Q: A tryptophan stands out among the small, mostly nonpolar side chains at this site. What protein does it belong to?

A: The target is an integral membrane protein from Actinomycetes, possibly just one domain of it. The binder is a helical minibinder of 94 residues. Every structure and outcome here is a computational prediction, and none comes from an assay.

Q: These are the starting sequences.

Target: MSGPRPVVLFAAATTSYVANVALGTSAATGLVRTHRFRWVHHAVYVSTSVLAGAAASSLLWSPSRAGLRLLPAAVPLAVVPYVSARSRRHPLLALSAAPFFVASLTAALKEQHGVP

Binder: HPSEEAAEAARNLAEALQTALIVIKAQIEIMIKMMEYKLKHGLPKSPEEREEMKEQKKFLKKVLKLIKKVLSLPVSQIPKAIPGLIRKVFKLAN

What does Ile28Phe do in the binder's first helix?

A: Ile28 only grazes target Ala43. With phenylalanine, predicted binding is essentially unchanged, so the starting design remains the current lead. The ring reaches target Val40 and Ala43, but binder Met31 loses target His42, which may offset the added contact.

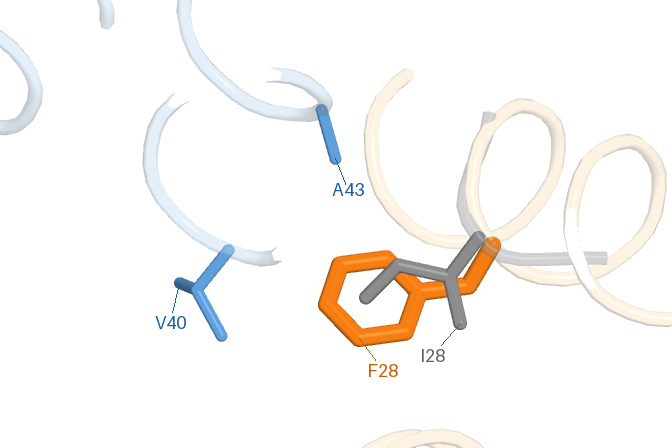
Ile28Phe beside target Val40 and Ala43, with the old side chain gray, the new one orange and target residues blue. In every panel, a dashed line is a polar contact in that particular model; a bond that most other predictions lack is treated as absent in the text.

Q: What about Thr19Val, in the same helix?

A: Thr19 rests against target Ala12. The predicted effect is neutral, and the substitution is not kept. The similarly shaped valine holds that contact, suggesting the hydroxyl matters little. Elsewhere, binder Glu55 gains a salt bridge to target Arg36, with no evident benefit.

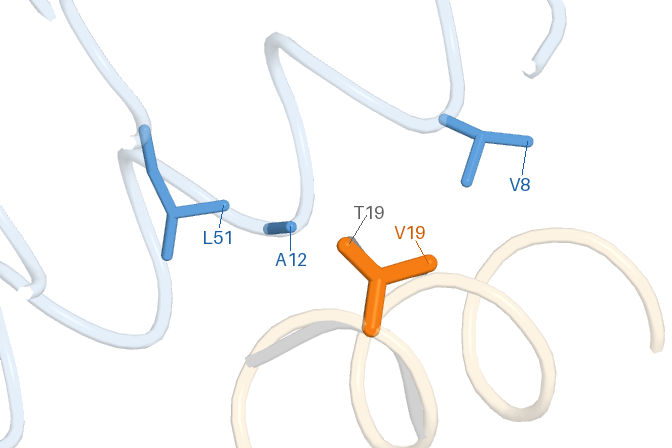
Thr19Val with target Val8, Ala12 and Leu51.

Q: And Leu17Val?

A: Leu17, also in the first helix, hardly reaches target Thr15. Predicted affinity stays about level, and the current lead stands. Valine is just as peripheral, while binder Ala93 loses contact with target Phe37.

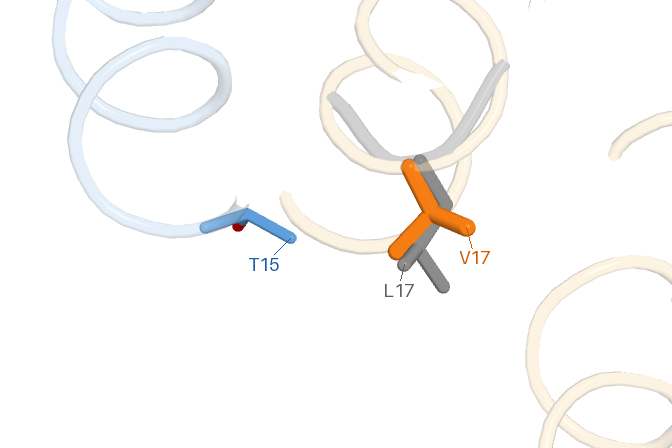
Leu17Val near target Thr15.

Q: How does Ala20Val fare?

A: Ala20 sits in the first helix, lightly brushing target Ala12 and Leu51. The variant is about equal by the score and is set aside. Valine meets target Ala12, Thr15, Ser16 and Leu51, so there seems to be room for it, but more contact brings no clear gain.

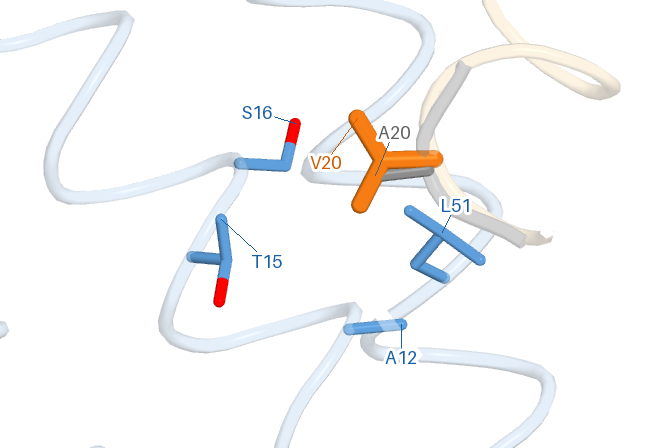
Ala20Val among target Ala12, Thr15, Ser16 and Leu51.

Q: What happens with Val89Thr, in the third helix?

A: Val89 makes glancing contact with target Phe37. Predicted binding is about the same, so valine stays. Threonine settles against the ring and the salt bridge from binder Glu55 to target Arg36 appears again, neither making an appreciable difference.

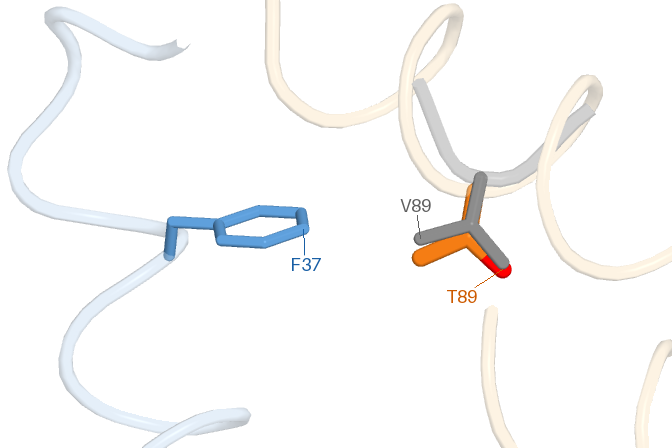
Val89Thr beside target Phe37.

Q: And Met35Ile, back in the first helix?

A: Met35 lies against the target's tryptophan, Trp39. Predicted affinity holds steady, and the current lead is retained. Isoleucine touches the same ring, so either nonpolar side chain seems to serve.

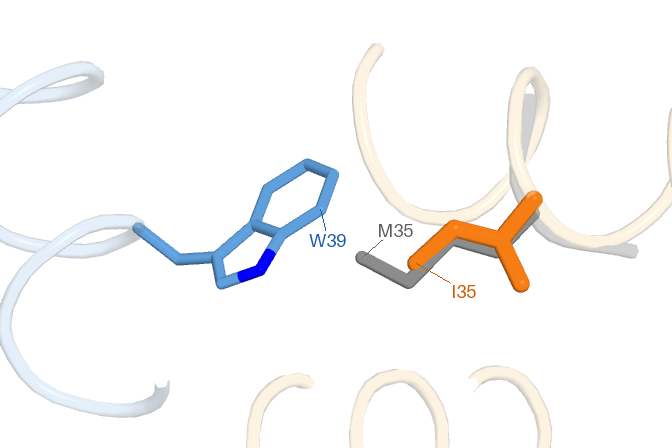
Met35Ile against target Trp39.

Q: What does Ile28Phe + Gln56His give?

A: Ile28 skims target Ala43, while Gln56, in the second helix, lies against target Trp39 and hydrogen-bonds to it. Predicted binding is improved, and this variant becomes the current lead. Phe28 again meets target Val40 and Ala43, and binder Met31 again loses target His42. His56 gives up the hydrogen bond but contacts both His35 and Trp39 of the target. Since Ile28Phe alone is neutral, the gain probably comes from the histidine ring, by itself or together with Phe28.

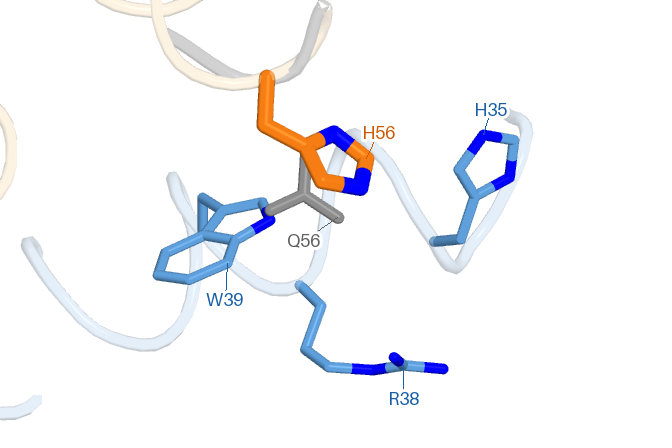
Gln56His with target His35, Arg38 and Trp39.

Q: What about Asn12Leu + Val23Pro + Gln27Val + Met31His, all in the first helix?

A: Asn12 hydrogen-bonds to target Arg5 and Gln112, and Val23 touches target Ser47, Val50 and Leu51. Gln27 lies on target Ala43 and Val46, and Met31 on Ala43. Predicted affinity increases greatly, and all four substitutions are carried forward.

On the target, Leu12 now covers Val7, Val8 and Ala11, while Pro23 meets Ser47 and Leu51. Val27 contacts Trp39, Ala43 and Val46, and His31 contacts Trp39. Binder Phe28 moves from target Val40 and Ala43 to Trp39, which binder Met35 leaves, and binder Ala93 gains a backbone hydrogen bond to target Thr34. Replacing polar amides with nonpolar side chains plausibly suits this greasy surface, but no single substitution can take the credit.

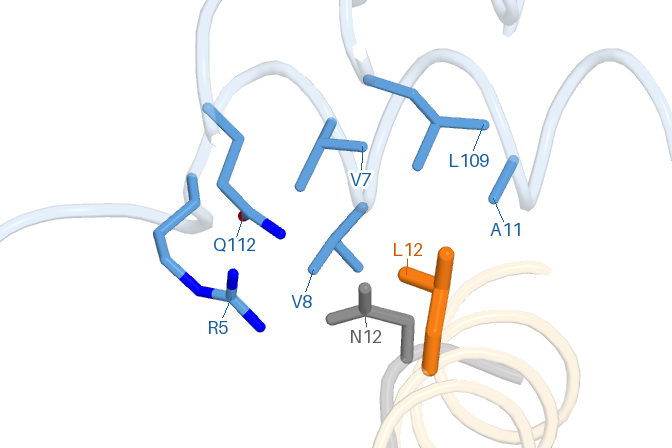
Asn12Leu with target Arg5, Val7, Val8, Ala11, Leu109 and Gln112.

Q: How does Leu17Gln compare?

A: Leu17 still has only marginal contact with target Thr15. The variant is superior by the score and takes over as the current lead. Glutamine is equally distant from the target, so the contacts do not explain the gain. A polar side chain may suit this peripheral spot, where valine makes no difference.

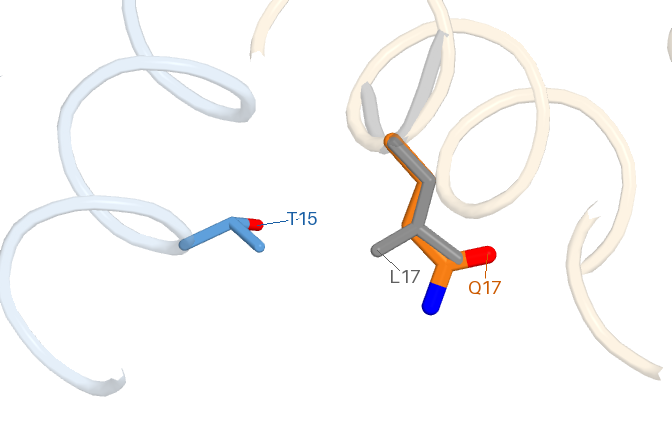
Leu17Gln near target Thr15.

Q: What comes of Glu15Ser + Phe28Met + Phe59Lys + Ala93His?

A: These span all three helices. Glu15 forms a salt bridge with target Arg5 and touches Val8, Phe28 lies on target Trp39, and Phe59 on target Arg36 and Val40. Ala93 contacts target Arg36 and Phe37, with its backbone bonded to Thr34. The predicted effect is strongly negative, and none is kept. No reliable bound arrangement emerges, so new contacts cannot be read. Losing a salt bridge and two aromatic rings, putting lysine near an arginine, or crowding position 93 could each contribute.

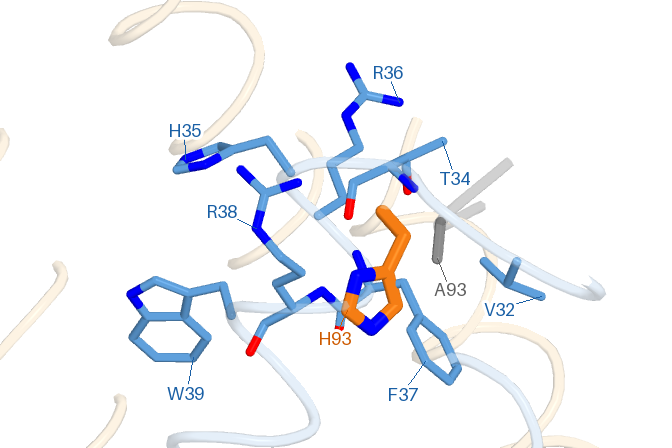
Ala93His, overlaid on the current lead's pose, with target Thr34, Arg36, Phe37 and neighboring residues.

Q: And Ile24Leu?

A: Ile24, midway along the first helix, touches target Ser47. Predicted affinity increases, making this the current lead. Leucine reaches target Ala43, Val44 and Ser47 and adds a backbone hydrogen bond to Ser47. Binder Pro23 picks up target Val50, though binder Val27 loses Trp39. Leucine branches farther from the backbone, which probably fits this patch of small residues better.

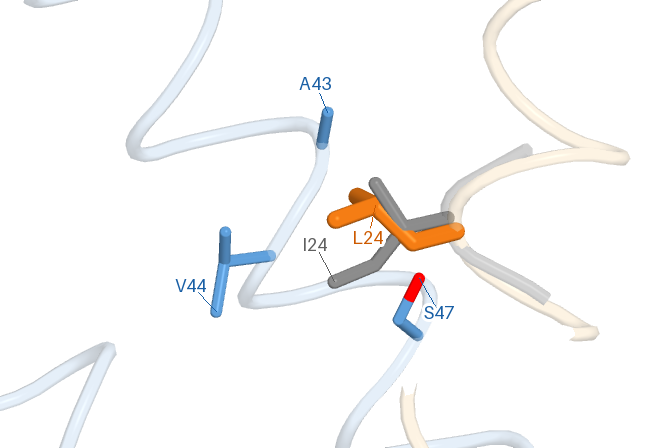
Ile24Leu against target Ala43, Val44 and Ser47.

Q: What does Ala16Ser + Ala20Ser + His31Phe + Glu55Lys do?

A: In the first helix, Ala16 sits on target Ala11 and Ala12, Ala20 on Ala12, and His31 on Trp39. Glu55, in the second, just brushes target Arg36. Predicted binding is sharply reduced, and the current lead stays. The complex is too uncertain to assign contacts. Hydroxyls may be costly against the target's alanines, and lysine may repel Arg36, but these effects cannot be separated from that of Phe31.

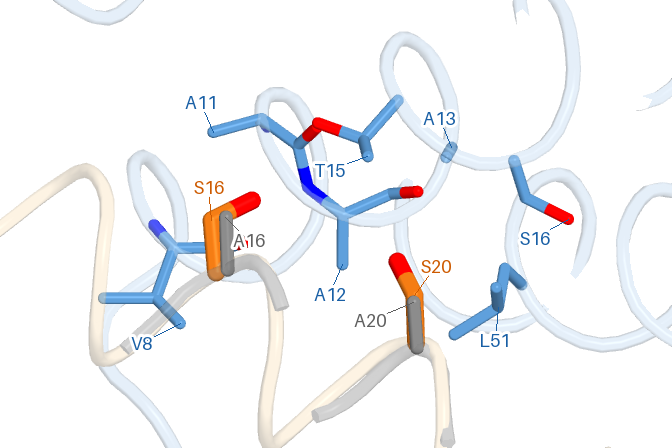
Ala16Ser and Ala20Ser, overlaid on the current lead's pose, with target Ala11, Ala12, Thr15 and nearby residues.

Q: What about Glu8Ile?

A: Glu8, early in the first helix, hydrogen-bonds to target His113. The predicted effect is roughly neutral, and glutamate is retained. Isoleucine finds no lasting partner on the target, which suggests that the hydrogen bond contributes little.

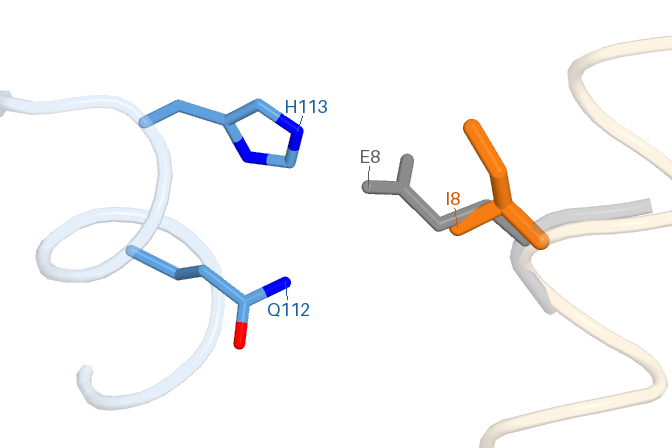
Glu8Ile near target Gln112 and His113.

Q: How does Glu8Arg + Leu12Ala + Val27Glu + Phe28Asn fare?

A: Along the first helix, Glu8 bonds to target His113, and Leu12 covers target Val7, Val8 and Ala11. Val27 meets target Ala43 and Val46, and Phe28 meets target Trp39. The variant is far inferior by the score and is dropped.

Arg8 and Ala12 hold no consistent contact, Asn28 scarcely reaches Trp39, and Glu27 places a charge against Ala43 and Val46. Binder Ala20 and Pro23 lose target Ala12 and Val50 respectively, and binder Leu24 loses its hydrogen bond. Since position 8 tolerates isoleucine, lost nonpolar packing at the other three is the likelier cause, though arginine is not tested alone.

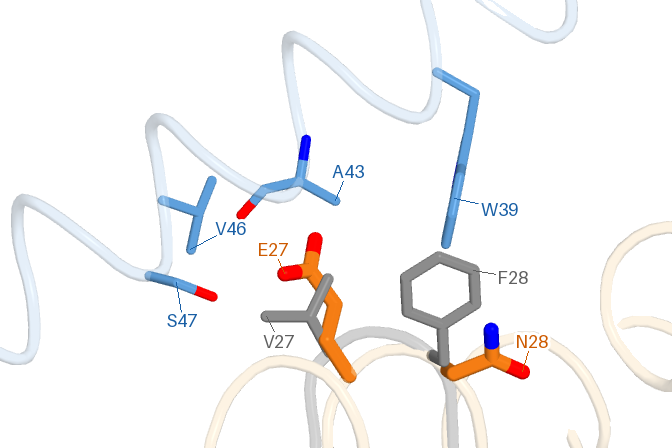
Val27Glu and Phe28Asn with target Trp39, Ala43, Val46 and Ser47.

Q: And Ala16Lys?

A: Ala16 nestles against target Ala11 and Ala12. Predicted affinity decreases steeply, so alanine stays. Lysine touches only Ala11, and the binder shifts: its Glu8, Leu12 and Phe28 lose target His113, Ala11 and Trp39, respectively. A long, charged side chain probably cannot fit where the helices approach so closely.

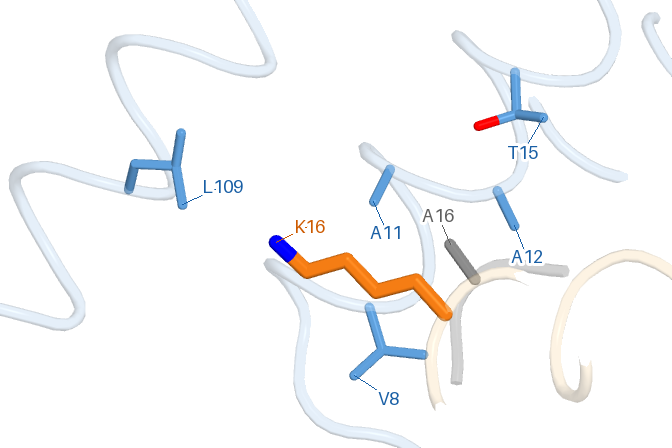
Ala16Lys among target Val8, Ala11, Ala12, Thr15 and Leu109.

Q: What happens with Pro23Leu + Phe59Glu?

A: Pro23, in the first helix, contacts target Ser47, Val50 and Leu51. Phe59, in the second, lies across target Arg36 and Val40. Predicted binding is greatly reduced, and the current lead stands. The prediction settles on no dependable placement for the binder. Leucine may be too bulky, or glutamate may be a poor replacement for a ring against Val40. Both variants that replace Phe59 lose heavily, but neither isolates it.

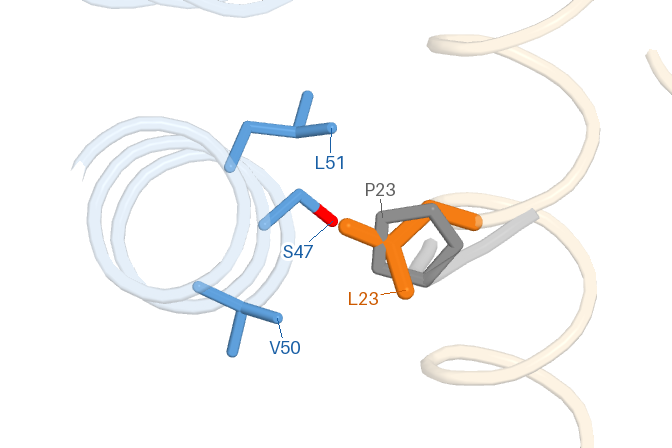
Pro23Leu with target Ser47, Val50 and Leu51.

Q: Which design is best overall?

A: It is the one carrying Asn12Leu + Leu17Gln + Val23Pro + Ile24Leu + Gln27Val + Ile28Phe + Met31His + Gln56His. It is far superior to the starting design by the score, and its interface is predicted with confidence.

Final binder: HPSEEAAEAARLLAEAQQTALIPLKAVFEIHIKMMEYKLKHGLPKSPEEREEMKEHKKFLKKVLKLIKKVLSLPVSQIPKAIPGLIRKVFKLAN

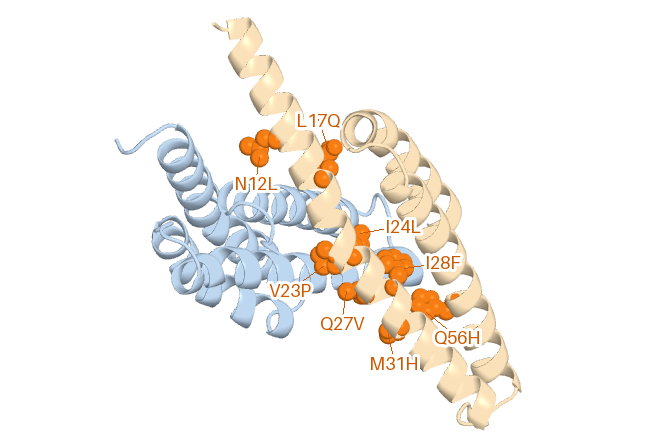
The whole final complex, with the target pale blue, the binder pale orange and side chains that differ from the start as orange spheres.

Q: So what does this target want from a binder?

A: The predictions favor a closely fitting, mostly nonpolar first helix. That means leucine at binder position 12 over target Val7, Val8 and Ala11, a small residue at 16 against target Ala11 and Ala12, and leucine at 24 against target Ala43, Val44 and Ser47. Compact Pro23 and Val27 complete this face, although their support comes from combined substitutions.

Around target Trp39, the favored design gathers the rings of binder Phe28, His31 and His56, together with Leu60. Binder Phe59 covers target Arg36 and Val40, and the third helix meets target Phe37 and makes backbone hydrogen bonds to Thr34 and Arg36. Toward the margins, binder Glu15 pairs with target Arg5, glutamine is preferred at 17, and the hydrogen bond from Glu8 seems dispensable.

The clearest thing to avoid is a long, charged side chain at binder position 16. Less directly, the predictions argue against charges at 27 or 59, shrinking Leu12, and giving up the ring at 28.